Swap by swap: a nanobody against a rosid protease inhibitor

Target, a protease inhibitor from rosids (possibly one domain of it): MTRNQLGPSQLADPSQLAETLIETKSEGKRSLKVTNCKGKSSWPELIGVKGTVAEATIERENPLVDAIIVLEGTPVTRDFLCDRVRVWVNTDGIVTQIPHIG
Starting nanobody, numbered straight along the chain: QVQLVESGGGSVQAGGSLRLSCVASGDLFGDYNMGWFRQAPGKEREGVAALKRYSGRTYYADSVKGRFTVSLDNAKNTVYLQMNSLKPEDTALYYCAAALPFSRNRLDPASYNYWGQGTQVTVSA

Structure prediction before any mutation:
Amino acid sequence: MTRNQLGPSQLADPSQLAETLIETKSEGKRSLKVTNCKGKSSWPELIGVKGTVAEATIERENPLVDAIIVLEGTPVTRDFLCDRVRVWVNTDGIVTQIPHIG
Amino acid sequence: QVQLVESGGGSVQAGGSLRLSCVASGDLFGDYNMGWFRQAPGKEREGVAALKRYSGRTYYADSVKGRFTVSLDNAKNTVYLQMNSLKPEDTALYYCAAALPFSRNRLDPASYNYWGQGTQVTVSA
């Protein structure tokens, strides 16, 4: 069933479910993917928007996240946080990648 | 050039309140984030509070949460630090700072590009 993720988050609207990593099984080694982040998690509509405007929009639309503007090419950690959205911008401060929780 | 000028420091007894002000001038009218830092004698400069200009989100060191409030008056280009329930351990030179929007750690001094001269806060027991 498309709602194999049980509980309240699995009954959320499809956009929230699409942001949750779907459980996957890998042969031989267990690959644990599960993040159950709350609220809107992806902002494809913000590509081309000024980074500071995108920052404010993201935090208004999901008050649980901290939007962090990052200049393209900046080294970042490889961790995953449900309360972080990186807003990648070019040297003109314009969003160049879809912002998402991670 | 960017200039930050703090004021409002002084001496107060424990339990008292002070309000620090920081007026920004020069080319600092853009999207800069603002922060307050402090340095006690013999100690490293530490973050106290910070504020994002557009979203309004605020950040506080654990030692000041519930006692200090950072705010911004855009019309006056002034950031404030309201300090209530002051303790002797709050005694320090307090600095206003500004960071480009690309800063990653709001309470880390290394993330800030421009600094004021500091204003002394002394809290007696």

Every structure and binding effect below was computed, not measured, so any of them could turn out to be mistaken.

1. The first mutant combined Y54S, F102Y and N113D. Y54, in the binder's CDR2, lay against T52 and A56 on a target helix. F102, in CDR3, was packed against the target's I69 and V89, while N113, near the end of CDR3, had no lasting contact. When Y54S + F102Y + N113D was introduced into the starting design, predicted binding to the target improved, so all three swaps were carried forward. S54 now hydrogen-bonded to E55, Y102 kept its packing on I69 but not on V89, and the neighboring S55 moved its packing from A56 to E59. A small polar serine plausibly suits the acidic E55, but the three swaps came together and none can be given the credit.

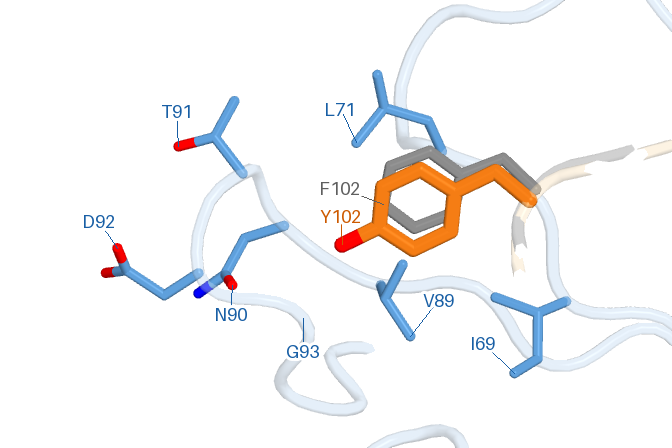
Close-up of F102Y, with the old side chain in gray, the new one in orange and target residues including I69, L71 and V89 in blue. The close-ups each come from a single predicted structure, whose polar contacts are dashed; the description keeps to bonds found in a majority of the models.

2. Next came A110S, late in CDR3. A110 made no lasting contact with the target. If the binder is given A110S, it will likely bind the target about as well as the running best, which therefore stayed as it was. S110 did not touch the target either. Adding one small hydroxyl away from the interface would be expected to change little.

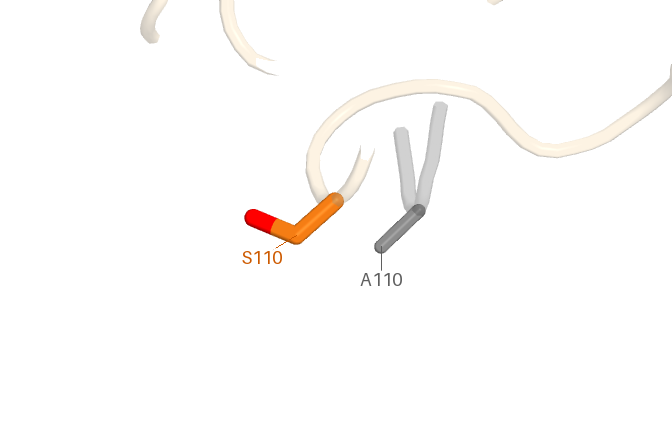
Close-up of A110S, where no target residue is close enough to be drawn.

3. This mutant carried two CDR1 swaps, L28T and Y32L. Neither L28 nor Y32 had a stable contact with the target. Binder with L28T + Y32L: predicted to be a stronger hit than the running best, and both swaps were kept. Even so, T28 and L32 made no direct contact of their own, so the contacts don't explain the gain. An indirect effect on the loop is possible, but nothing here shows it, and the two swaps can't be separated.

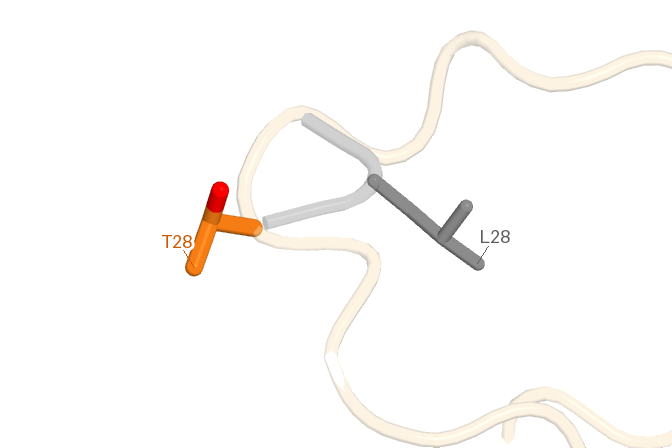
Close-up of L28T, where no target residue is close enough to be drawn.

4. Here S54F, Y102L and R106P went in together. S54 packed on T52 and hydrogen-bonded to E55. Y102 packed on I69 and V89. R106, in CDR3, formed salt bridges with the target's E55 and D66 and hydrogen-bonded to the backbone of A67. Outcome of S54F + Y102L + R106P: predicted to destabilize the complex with the target by a large margin, so none was kept. F54 still packed on T52, but L102 only grazed I69 and P106 touched nothing. S55 gained packing on A56, while K52 lost its packing on E59. The likeliest single cost is the arginine's positive charge, which had faced two acidic residues, though the trio doesn't prove it.

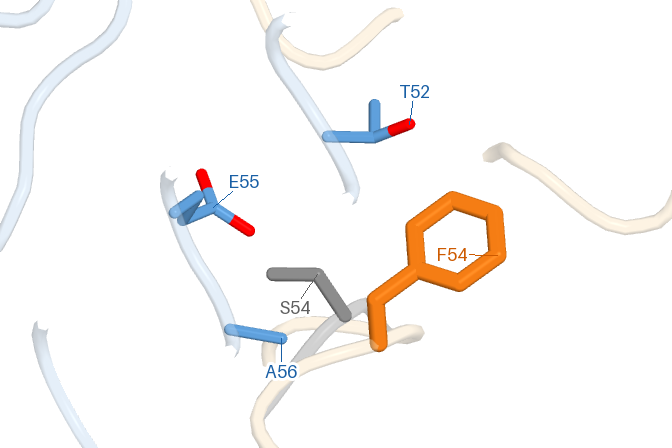
Close-up of S54F beside the target's T52, E55 and A56.

5. This one paired L32Y in CDR1, which restores the starting residue, with N105Y in the middle of CDR3. Neither L32 nor N105 had a lasting target contact. When L32Y + N105Y was introduced into the running best, predicted binding was much weaker, and the running best stood. The model did not settle on a trustworthy placement for the mutant, so there are no new contacts to read. Two bulky aromatic rings may have been hard to accommodate, but this pair doesn't say which mattered.

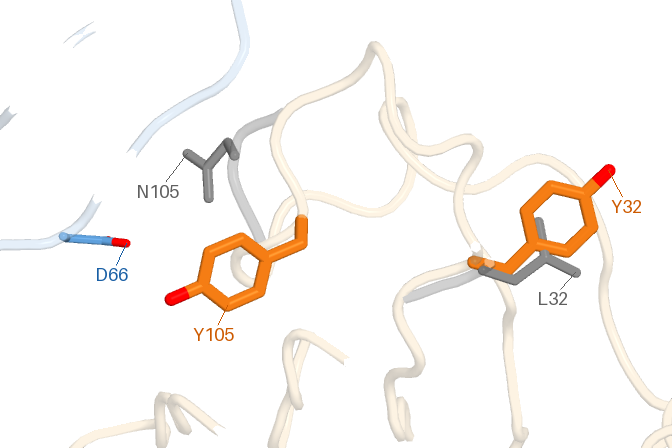
Close-up of N105Y and L32Y, laid onto the earlier design's pose, with the target's D66.

6. S55T in CDR2 was joined by N105Y. S55 packed on the target's E59 and hydrogen-bonded to it, while N105 was still without a contact. If the binder is given S55T + N105Y, it will likely bind the target far worse, so neither swap was carried forward. Again the predicted placement was too uncertain to interpret. Threonine is only slightly larger than serine and keeps the hydroxyl, so the much bigger change at 105 is the more natural suspect, but the pair leaves that open.

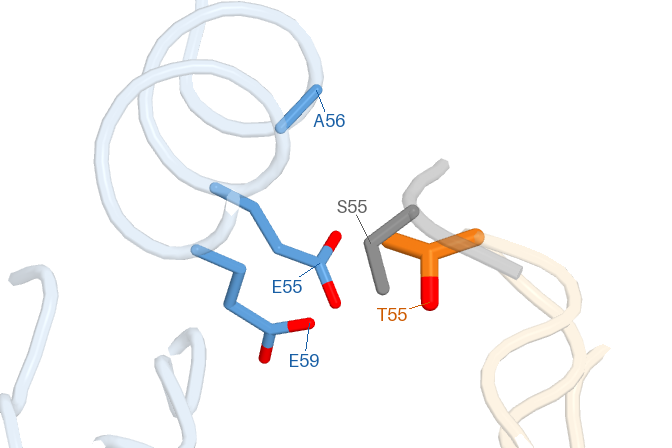
Close-up of S55T beside the target's E55, A56 and E59.

7. N105Y was then made alone. The asparagine it replaced had no settled contact with the target. Binder with N105Y: predicted to be a much weaker hit than the running best, which was left unchanged. No dependable pose came out, so the new tyrosine's contacts are unknown. This mutant does isolate the swap, and the large drop belongs to it. The likely reason is size: a tyrosine is far bulkier than an asparagine and may not fit at this point in the loop.

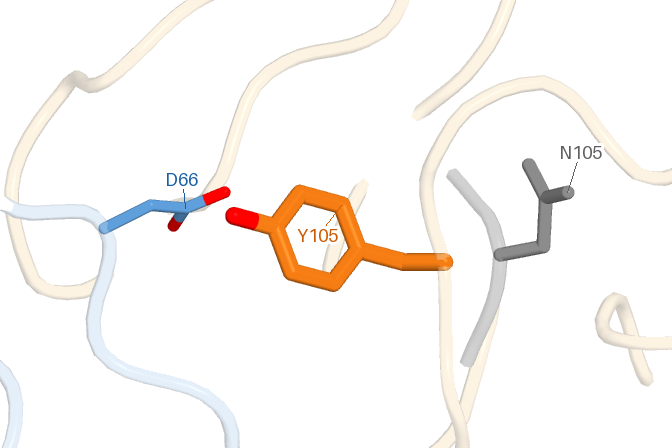
Close-up of N105Y, laid onto the earlier design's pose, with the target's D66.

8. One residue earlier in CDR3, R104F replaced a positively charged side chain with an aromatic one. R104 had no stable target contact. Outcome of R104F: predicted to stabilize the complex with the target, so it joined the running best. F104 did not reach the target either, and the binder's D31 lost its salt bridge with the target's K50. The listed contacts therefore don't account for the improvement. If anything, they show a loss.

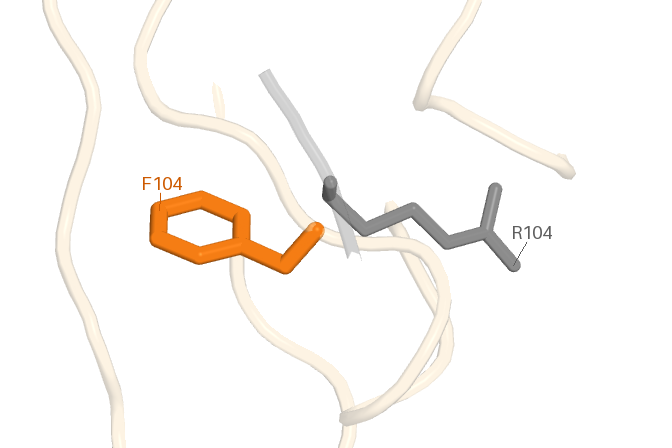
Close-up of R104F, where no target residue is close enough to be drawn.

9. P101Q changed the start of the CDR3 contact region. P101 packed on the target's T52. When P101Q was introduced into the running best, predicted binding weakened sharply, and the swap was dropped. The mutant had no reliably placed interface, so what Q101 would touch can't be said. A plausible reason is that a flexible, polar glutamine is a poor replacement for a compact, nonpolar proline.

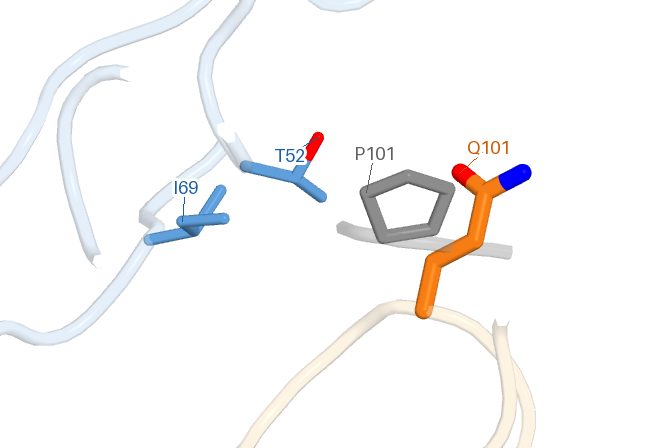
Close-up of P101Q beside the target's T52 and I69.

10. S55K put a long, positively charged side chain into CDR2. S55 hydrogen-bonded to E59 and packed on it. If the binder is given S55K, it will likely bind the target far worse, and the running best was retained. The new pose could not be trusted, so no replacement contacts can be named. On charge alone, lysine near the acidic E59 might look attractive, so the likelier problem is its length and bulk in a spot that held a small serine.

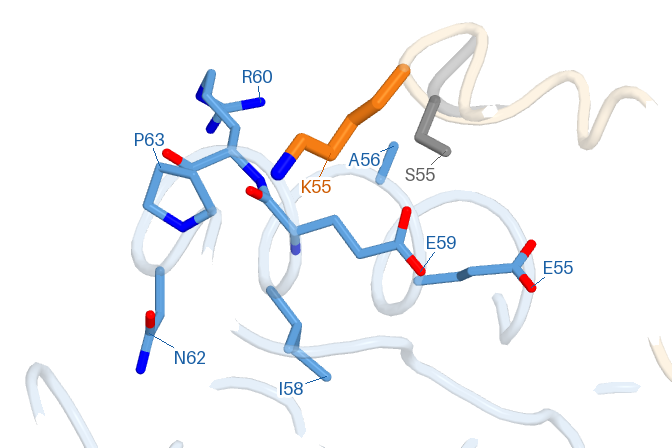
Close-up of S55K, laid onto the earlier design's pose, with target residues including E55, A56, E59 and R60.

11. D31I replaced a charged CDR1 residue with a greasy one. D31 had bridged to K50 in the starting design but had no lasting contact in the running best. Binder with D31I: predicted to be a far weaker hit than the running best, so D31 stayed. The model gave no firm placement for the mutant. Losing a negative charge near a lysine could matter, but with no contact there beforehand, the size of the drop remains unexplained.

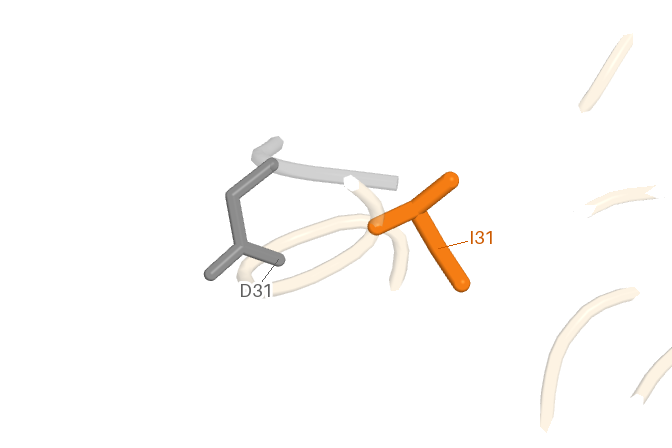
Close-up of D31I, laid onto the earlier design's pose, where no target residue is close enough to be drawn.

12. S55Y returned to the CDR2 serine, which was still packing on and hydrogen-bonding to E59. Outcome of S55Y: predicted to destabilize the complex with the target severely, and the serine was kept. Once more, the new side chain's position was too doubtful to describe. Tyrosine, like lysine, is much larger than serine. It carries no charge, which makes crowding a sensible shared explanation for the two.

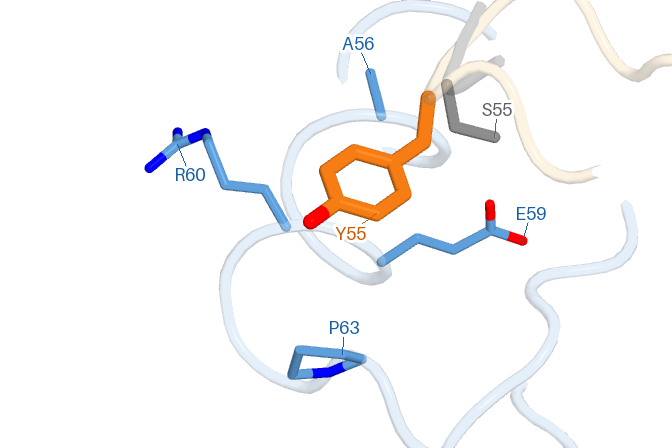
Close-up of S55Y beside the target's A56, E59, R60 and P63.

13. L32Y and P101Q were combined. L32 had no stable target contact, while P101 packed on T52. When L32Y + P101Q was introduced into the running best, predicted binding became much weaker, so neither was carried forward. This time there was a pose to inspect: Y32 and Q101 both sat without lasting target contacts, and the packing on T52 was gone. Losing that nonpolar contact is a reasonable explanation and agrees with P101Q alone, but the share owed to L32Y is unknown.

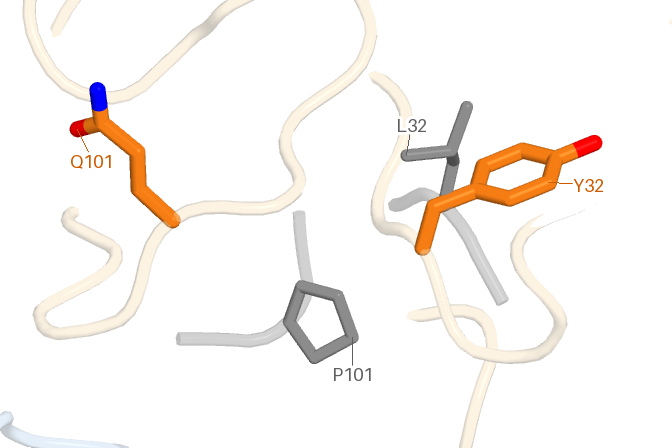
Close-up of P101Q and L32Y, with the old binder laid onto the new pose and no target residue close enough to be drawn.

14. P101I tested a different side chain at the same position, where P101 was packing on T52. If the binder is given P101I, it will likely bind the target no differently, and the running best kept its proline. I101 packed on both T52 and I69. Elsewhere, R57 gained a salt bridge, packing and a backbone hydrogen bond at E59, but lost its packing on D66. Isoleucine is nonpolar like proline, which probably explains why it was tolerated when glutamine was not. The extra contacts brought no predicted gain.

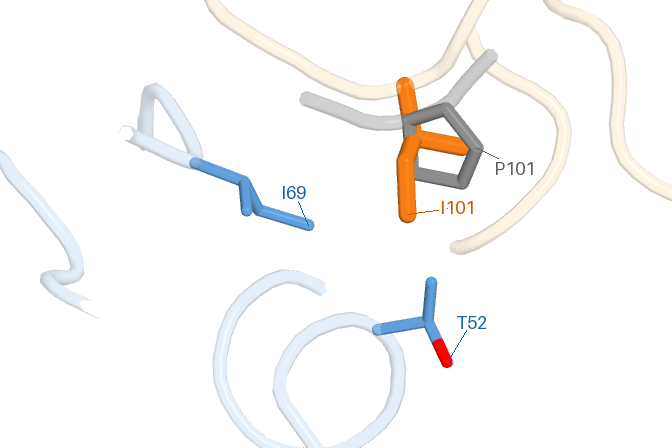
Close-up of P101I beside the target's T52 and I69.

15. S54F was now made on its own. In the running best, S54 hydrogen-bonded to E55. Binder with S54F: predicted to be a stronger hit than the running best, so F54 was carried forward. It packed on T52, and the neighboring S55 gained packing on A56, while the hydrogen bond to E55 was given up. The likely reason is that a large aromatic ring covers more of the helix surface than a serine can. It also suggests that the earlier trio containing S54F failed because of its partners.

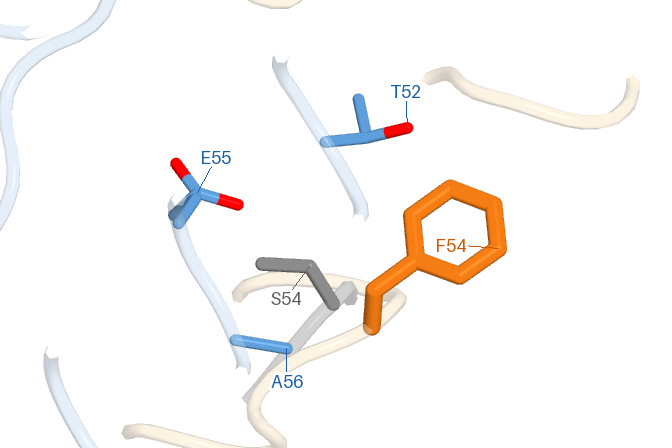
Close-up of S54F beside the target's T52, E55 and A56.

16. The next mutant brought together L32Y, S55T and N105Y. L32 and N105 had no settled contacts, while S55 packed on A56 and E59 and hydrogen-bonded to E59. Outcome of L32Y + S55T + N105Y: predicted to destabilize the complex with the target, so the running best stood. T55 kept the serine's contacts and added packing on E55, Y105 packed on I68, and Y32 touched nothing. R57 gained a salt bridge with E59, but the whole pose shifted and K52 lost its packing on E55 and E59. Making room for the bulky Y105 may have caused the shift, though the trio can't confirm it.

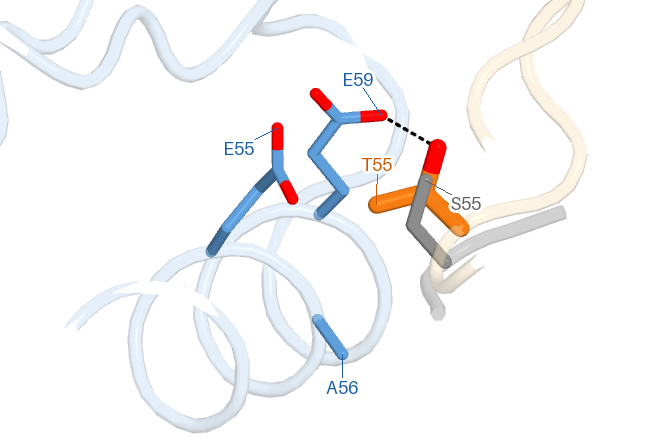
Close-up of S55T beside the target's E55, A56 and E59.

The overall best was the mutant that gained S54F in paragraph 15. Relative to the start it carries L28T, Y32L, Y54F, F102Y, R104F and N113D, and it is predicted to bind far better: QVQLVESGGGSVQAGGSLRLSCVASGDTFGDLNMGWFRQAPGKEREGVAALKRFSGRTYYADSVKGRFTVSLDNAKNTVYLQMNSLKPEDTALYYCAAALPYSFNRLDPASYDYWGQGTQVTVSA

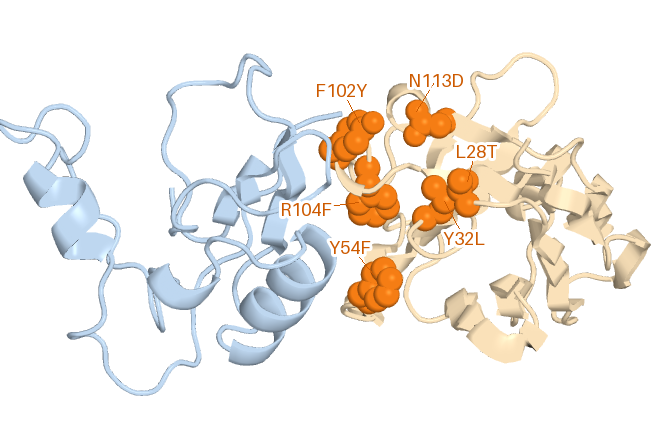
The whole final complex, with the target in pale blue, the binder in pale orange and the side chains that differ from the start as orange spheres.

So what does this target want from a binder? The predictions favor a charged and polar core. K52 bridges to the target's E55, E59 and D66, R106 bridges to D66, and R57 and Y59 also engage D66. Positive side chains suit that acidic patch. K52, R57 and Y59 were never varied, and R106 was lost only alongside other swaps, so their importance is inferred from contacts.

Around that core, the predictions favor an aromatic residue at 54, where F beat S against T52, and a compact nonpolar one at 101, where P and I did equally well and Q did badly. Position 55 favors a small serine beside A56 and E59. K and Y were both heavily penalized there, while T was only seen with N105Y and remains open. Y102 packs on I69, V70 and L71, but its advantage over F or L was never isolated.

The clearest thing to avoid is tyrosine at 105, which was costly alone and present in three other losing mutants. D31 is also best left alone, since isoleucine there was predicted to be very harmful. F104 helped without touching the target, and so did the L28T + Y32L pair, so a missing contact doesn't make a position irrelevant.